Side-chain requirements for a nanobody against a Dietzia PD-(D/E)XK nuclease family protein

A surface that mixes hydrocarbon with charge poses a double problem: a binder must cover the nonpolar side chains without stranding nearby carboxylates away from water or hydrogen-bond partners. The site considered here, on a PD-(D/E)XK nuclease family protein from an unclassified Dietzia, spreads such a mixture across helices, strands and loops. All structures and all gains or losses in binding described below come from computation, and none has been checked by experiment.

The target sequence, possibly one domain of the protein, is: ALGLGGGFGGTRTPEAVEEMVAVARTALTSEPVRRAAARPHWAELPVAGTLATADGTPVAVDGVVDLVVDEPDGSLSVIDYKTDVAVTSGTVDEYLIQLCAYAELLATTTGRTVSRVELVFCRGNRATVIGRDLS

The starting nanobody is: QVQLQESGGGLVQPGGSLRLSCAASGSSISGYVLGWYRQDPGKGRELVALIMLTDMKIYAGSVKGRFTISRDNAKNTVYLEMSSLKPEDTAVYYCNARLFLSPRSPENFWGQGTQVTVSS

The predicted pose of the binder on its target:
């Protein structure tokens, strides 16, 4: 749903709902999302397809990009929220690689350059933004 | 299991260049996301560059424009070309291979590291 839906295996308490609302507010007020709100953008954009490896073996990719932004230079940028994970170098790399795969599919299907990816890690009222330019 | 061995590190003057190599054995690198990381004393490893299964490349902001990652699948080797080196680039550099899009847990392989020292 709103980027908060991953992995709910238990009951939803009032405290859990309050935390979800706080995290959503944190994501919506983060710098990348505020920048996106001022631009043409797409939310919850499905991407699916295959990426050809260097030896020709296809790898299937299927997912939903939280936010795609139409940048002034004609490129696209991609923003993804993470709400329930620790910010460690290992987890950042895993999500960065996944987001870059989504960006590559988006570029292939739209014919447009995706110039940047950003991860927004939201915990309570704090956001940590990790961005990378693509080439 | 892929095994990784870095080489090419050393002592270099500021403004100089080095080429790091990471030779892989045990498996082909063609199915992996490959990267270079570095570690300053007393700090965690930071990403320097990634190369995806395609040719898409990602660089840390501090090295963009100065470093180039590449791979040669026929030689089973990944490279980091470093130019315009600064004292801040001094670190142990590690090669990394990750199995792309593992749904549960990516298999994650590291070399033993090669020291790069930039000083006059």
């Amino acid at each position: 749903a709103l980027g908060l839906g991953g992995g709910f295996g238990g009951t939803r308490t009032p405290e859990a709902v309050e935390e979800m609302v706080a995290v959503a507010r944190t994501a919506l007020t983060s710098e990348p999302v505020r920048r996106a709100a001022a631009r043409p953008h797409w939310a919850e954009l499905p991407v699916a397809g295959t990426l050809a490896t260097a030896d020709g073996t296809p790898v299937a990719v299927d997912g939903v990009v939280d936010l795609v932004v139409d940048e002034p230079d004609g490129s696209l940028s991609v923003i993804d929220y993470k709400t329930d994970v620790a910010v460690t170098s290992g987890t950042v790399d895993e999500y960065l690689i996944q987001l870059c795969a989504y960006a590559e599919l988006l570029a292939t299907t739209t014919g447009r350059t995706v110039s940047r990816v950003e991860l927004v890690f939201c915990r309570g009222n704090r956001a940590t933004v990790i961005g990378r330019d693509l080439s | 299991q892929v095994q990784l061995q870095e080489s090419g590190g050393g002592l270099v003057q500021p403004g100089g260049s080095l080429r790091l190599s990471c030779a892989a054995s045990g498996s082909s690198i063609s199915g992996y996301v490959l990267g270079w990381y570095r570690q300053d004393p007393g700090k965690g490893r930071e990403l320097v560059a990634l190369i995806m299964l395609t040719d898409m490349k990602i660089y840390a902001g501090s090295v963009k424009g100065r470093f180039t990652i590449s791979r040669d699948n026929a030689k089973n080797t990944v490279y980091l070309e470093m130019s315009s080196l600064k004292p801040e680039d001094t670190a142990v550099y590690y090669c990394n291979a990750r199995l792309f899009l593992s749904p549960r847990s990516p298999e994650n392989f590291w070399g033993q590291g090669t020291q790069v020292t930039v000083s006059s």

Numbering runs sequentially along each chain and follows no antibody scheme. Initially, binder V33, L50, M52 and F100 gather around the target's helical I97. In CDR2, binder T54 hydrogen-bonds to target E104, and binder K57 pairs its backbone with target S135. Binder R98 and K64 form salt bridges with target D93 and D133, respectively. Every substitution is made in the current lead, which at first is this nanobody.

The first mutant, M56F, I58N and L101V, is a poorer predicted binder than the start. Binder positions 56 and 58 both lose target C100, although they gain target A103 and L134, respectively. In CDR3, the shorter V101 gives up target V61 and only grazes target V59. Reduced nonpolar coverage is a plausible cause.

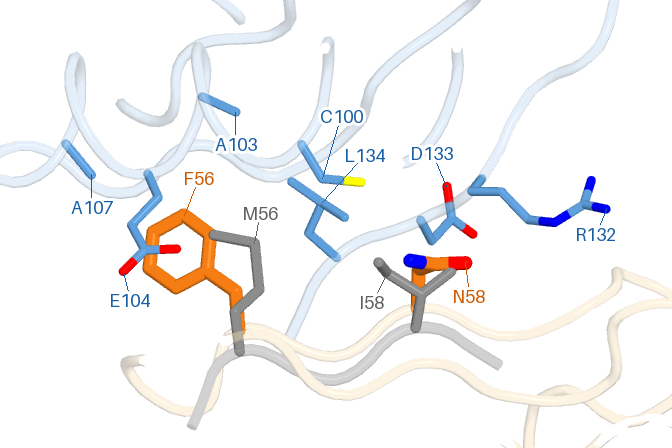
M56F and I58N near target C100, A103, E104, R132 and L134, with old side chains gray, new ones orange and target residues blue. Only one of the repeated predictions is pictured each time, with dashes for its possible hydrogen bonds; the text goes by what most predictions agree on, which may be fewer bonds.

With S30V, L50Y, K57R and F100Y, the nanobody is less likely to bind, by the model. No reliable pose emerges, so only the old contacts offer clues. Valine lacks the hydroxyl of binder S30, which hydrogen-bonds to target D55, and the two tyrosines may bring unwelcome bulk and polarity to target I97.

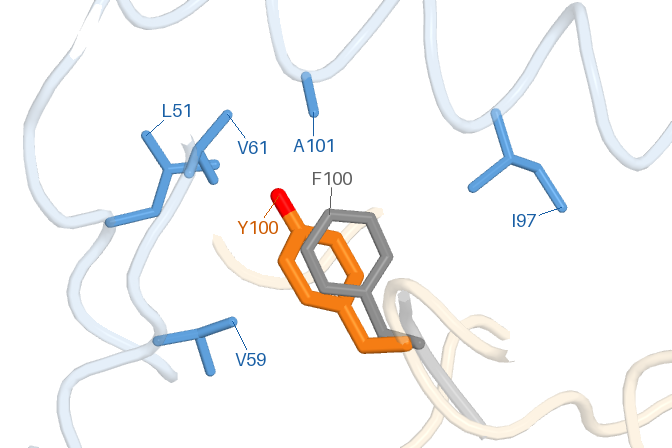
F100Y, overlaid on the earlier design's pose, near target V59, V61, I97 and A101.

Combining M52Y, T54R, Y59S and R98F gives a far poorer predicted binder, whose placement is uncertain. Phenylalanine cannot keep the salt bridge from binder R98 to target D93, and a rigid tyrosine may fit badly where flexible M52 lies against target I97, C100 and A101. Binder Y59 has little contact to lose.

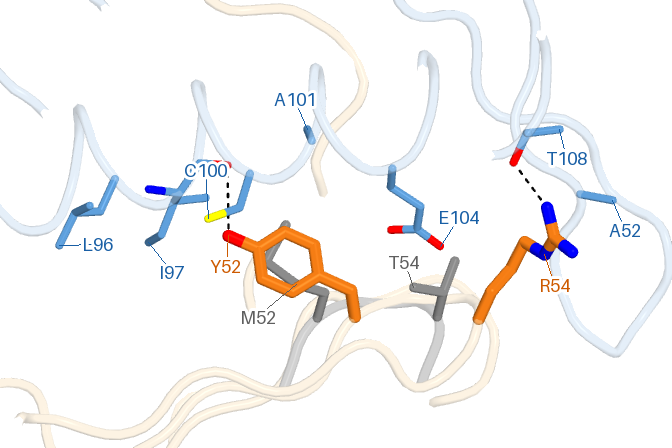
M52Y and T54R with target I97, C100, A101 and E104.

The model rates the mutant D55G, M56G and K57T much less likely to bind and cannot place it reliably. Binder D55 has no lasting contact, but binder M56 covers target C100, E104 and L134. Glycine removes that side chain, and two in succession may loosen the backbone that pairs with target S135.

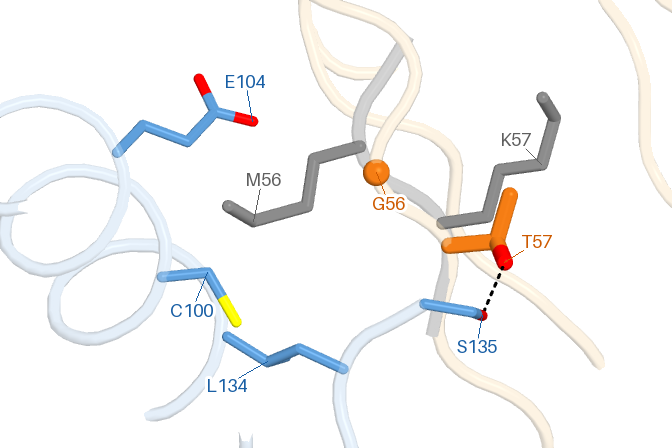
M56G and K57T beside target C100, E104, L134 and S135.

L50A, L53F, Y59F and R98L together make a poorer predicted binder, again without a dependable pose. Alanine probably falls short of target I97, which binder L50 touches, and leucine at 98 forfeits the charge pairing with target D93. The effects of the two phenylalanines cannot be separated from these losses.

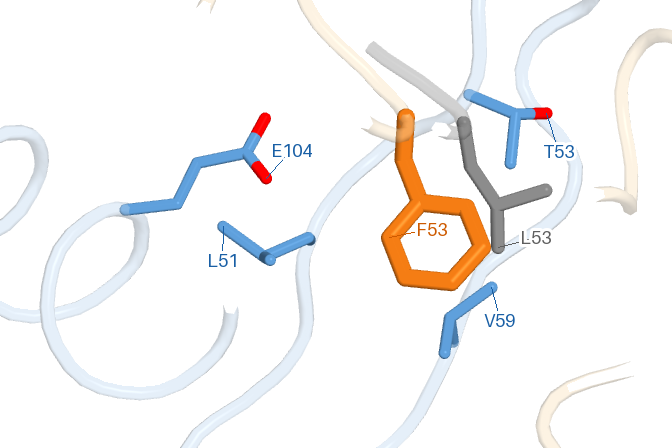
L53F among target L51, T53, V59 and E104.

The mutant L50R, L53F and T54S is about as likely to bind as the current lead, by the model, and is not retained. Binder R50 still lies against target I97 and adds a salt bridge to target D93, while binder S54 preserves hydrogen bonding to target E104. Binder F53 reaches target L51 but loses the leucine's contacts with target T53, A54 and V59, so gains and losses may cancel.

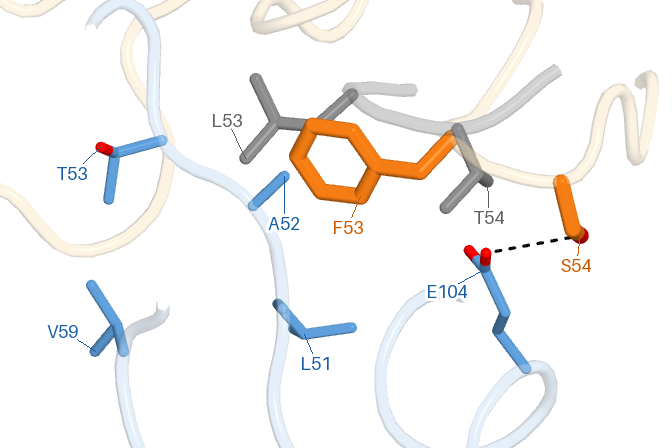
L53F and T54S near target L51, T53, V59 and E104.

M56L, F100M and L101F yield a comparable predicted binder, and the starting design stays in place. Binder L56 loses target C100 and binder M100 loses target V59, while binder F101 keeps target V61 and adds A101. These positions appear to tolerate some exchange among sizeable nonpolar side chains.

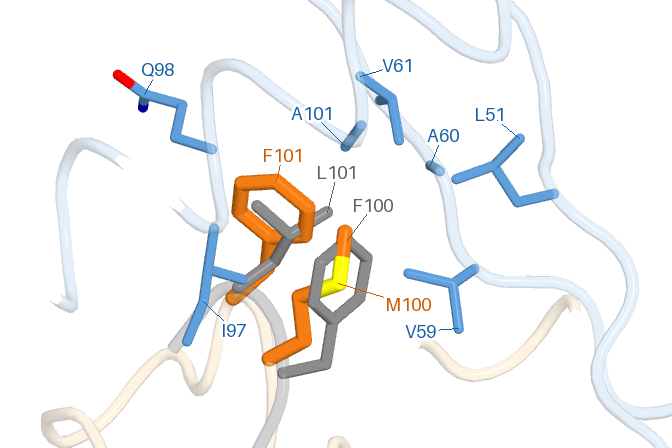
F100M and L101F with target V59, V61, I97 and A101.

A far poorer predicted binder results from S30R, L50I and T54N. The original residues hydrogen-bond to target D55, touch target I97 and hydrogen-bond to target E104, respectively. Each replacement could in principle do likewise, and without a trustworthy pose the contacts do not explain the loss.

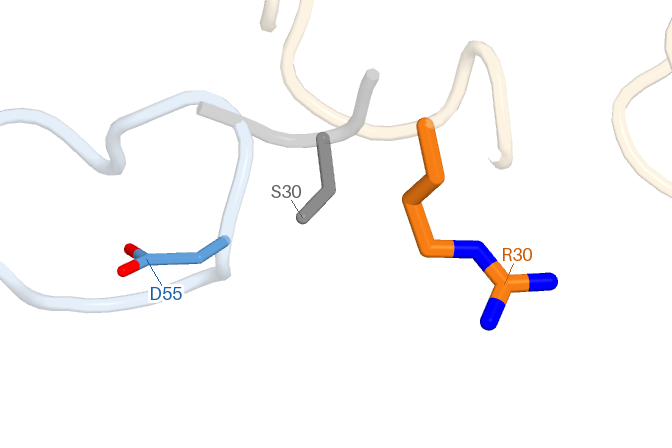
S30R beside target D55.

T54E, I58V and R98H leave the nanobody much less likely to bind, by the model, with its pose unresolved. Glutamate puts a negative charge where binder T54 hydrogen-bonds to target E104, which suggests repulsion. Histidine, mostly neutral, is also an unlikely substitute in the salt bridge to target D93.

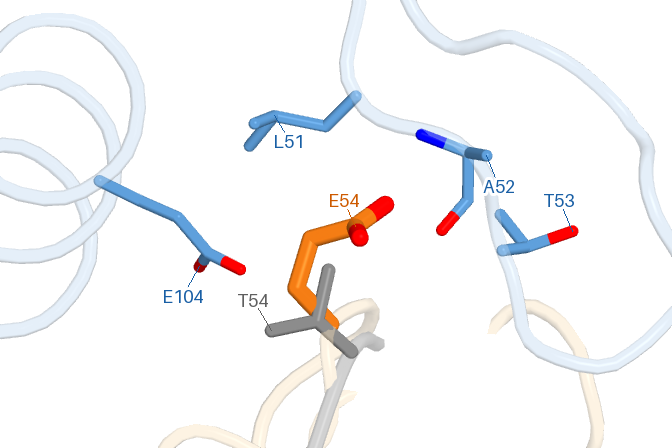
T54E, superimposed on the earlier design's pose, near target L51, T53 and E104.

The mutant S30R, T54D, F100Q and L101S is a far poorer predicted binder and has no settled placement. A carboxylate would again face target E104. Polar residues also replace the CDR3 pair that covers target V59, V61, I97 and A101, probably sacrificing hydrophobic burial.

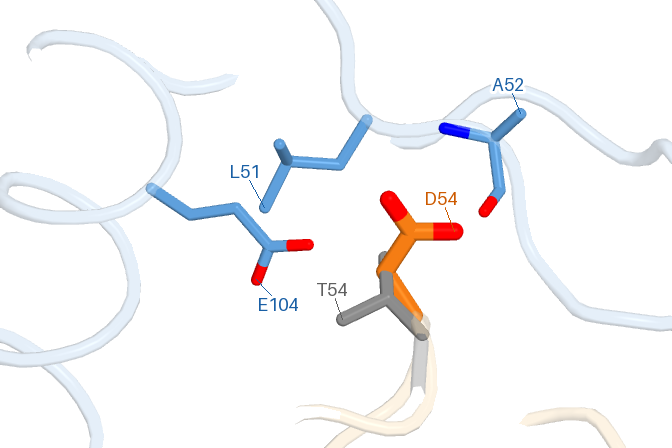
T54D, overlaid on the earlier design's pose, near target L51, A52 and E104.

L53F, I58V and P106S produce a far better predicted binder, which becomes the current lead. Here binder F53 adds target L51 while keeping target T53, V59 and the backbone hydrogen bond to target A54. Binder V58 trades target C100 for L134, and binder S106 loses the proline's contact with target E94. Broader aromatic coverage of the strands may contribute, but L53F and I58V both occur in earlier mutants that bring no gain, so context seems to matter and no single substitution earns the credit.

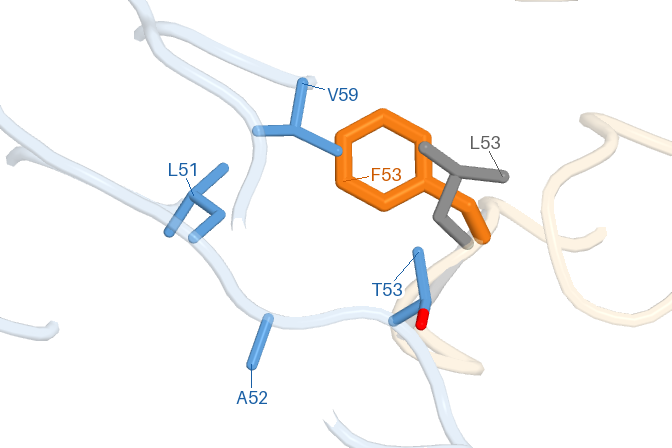
L53F with target L51, A52, T53 and V59.

Adding V33M, M52L and K57T makes the nanobody more likely to bind, by the model, and all three are carried forward. Binder M33 extends to target A101, binder L52 leaves target I97 and A101 to lie on C100 and E104, and binder T57 maintains the backbone pairing with target S135. Binder F53 shifts its hydrogen bonding from target A54 to E104, while the backbone of binder L47 replaces binder Y37 at target D93. The gain may reflect this overall repacking.

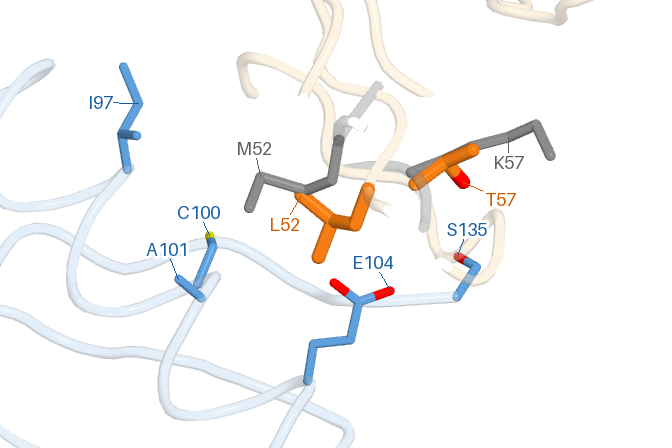
M52L and K57T near target I97, C100, A101, E104 and S135.

Relative to this new lead, S30K, T54K and P103N give a far poorer predicted binder with no reliable pose. The substitutions disturb hydrogen-bond partners of target D55 and E104 and remove a proline that contacts target D62 and Q98. Placing lysines near acids seems insufficient, perhaps because they are too long or because CDR3 loses rigidity.

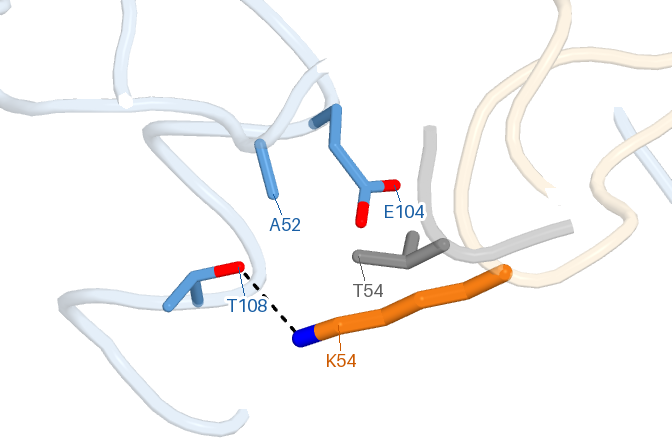
T54K beside target A52, E104 and T108.

By the model, the mutant L50M, L52I and F100L is much less likely to bind. Binder M50 only brushes target I97, binder I52 loses target E104, and binder L100 settles on target V59. The pose moves, restoring hydrogen bonds to target D93 and A54 but separating binder S30 from target D55 and binder M33 from target A101. Since all three substitutions conserve hydrophobicity, shape is the likelier problem.

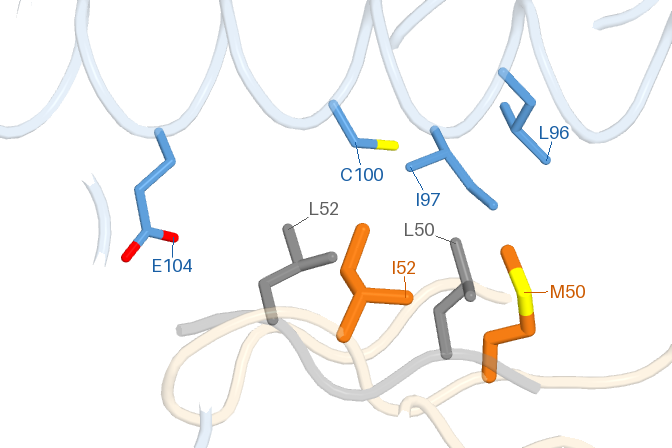
L52I and L50M with target L96, I97, C100 and E104.

M33V, T54L, T57K and R98N make a better predicted binder, which takes over as the current lead. The two reversions retain contact with target I97 and S135. Binder L54 reaches target L51 and keeps a backbone hydrogen bond to target E104, suggesting that a hydroxyl is dispensable here. Binder N98 still touches target I97 but gives up the arginine's salt bridge, by now made with target E94. Binder L47 also releases target D93, while binder L52 gains target A101, binder M56 gains target A103 and binder D55 adds a backbone hydrogen bond to target E104. These additions plausibly outweigh the losses.

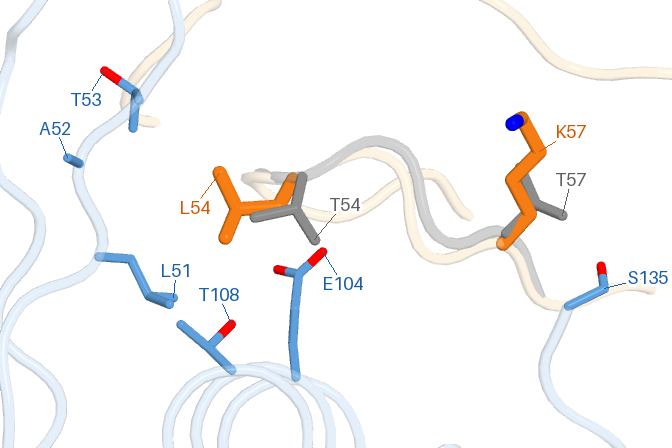
T54L and T57K near target L51, E104 and S135.

With L52F, F53V, L54V and V58Q, the model finds binding far less likely and offers no dependable pose. The shorter valines may both withdraw from target L51, phenylalanine may crowd target C100 and A101, and glutamine replaces a compact nonpolar contact with target R132.

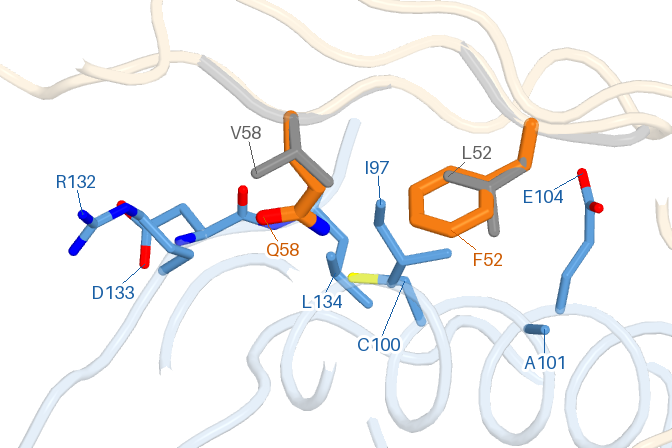
V58Q and L52F, superimposed on the earlier design's pose, near target C100, A101, R132 and L134.

The best design overall is therefore the lead obtained with M33V, T54L, T57K and R98N. It differs from the start by M52L, L53F, T54L, I58V, R98N and P106S, and is a far better predicted binder with a confidently modelled interface.

Its sequence is: QVQLQESGGGLVQPGGSLRLSCAASGSSISGYVLGWYRQDPGKGRELVALILFLDMKVYAGSVKGRFTISRDNAKNTVYLEMSSLKPEDTAVYYCNANLFLSPRSSENFWGQGTQVTVSS

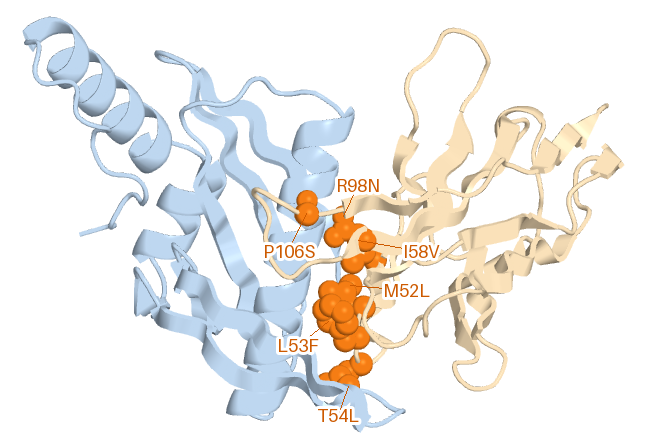
The final complex, with the target pale blue, the binder pale orange and side chains that differ from the start as orange spheres.

The predictions favor an interface carried largely by a hydrophobic CDR2, although substitutions made in groups leave each individual preference an inference. Binder position 52 suits leucine against target C100 and A101. An aromatic ring at binder 53 and leucine at 54 cover target L51, with the ring also reaching target V59. A long nonpolar residue at binder 56 meets target A103 and L134, and a compact one at 58 meets target R132. Backbone hydrogen bonds from this loop engage target E104 and S135.

Around that loop, the favored design keeps binder V33, L50 and N98 on target I97, binder Y37 on target D93, and a large nonpolar residue at binder 100 on target V61 and A101. Small hydroxyl side chains at binder 28 and 30 serve target D55, and binder K64 pairs with target D133. The predictions disfavor combinations that put either charge at binder 54, long basic residues at 30, aromatic bulk at 52, glycines at 55 and 56, or polar residues at 100 and 101.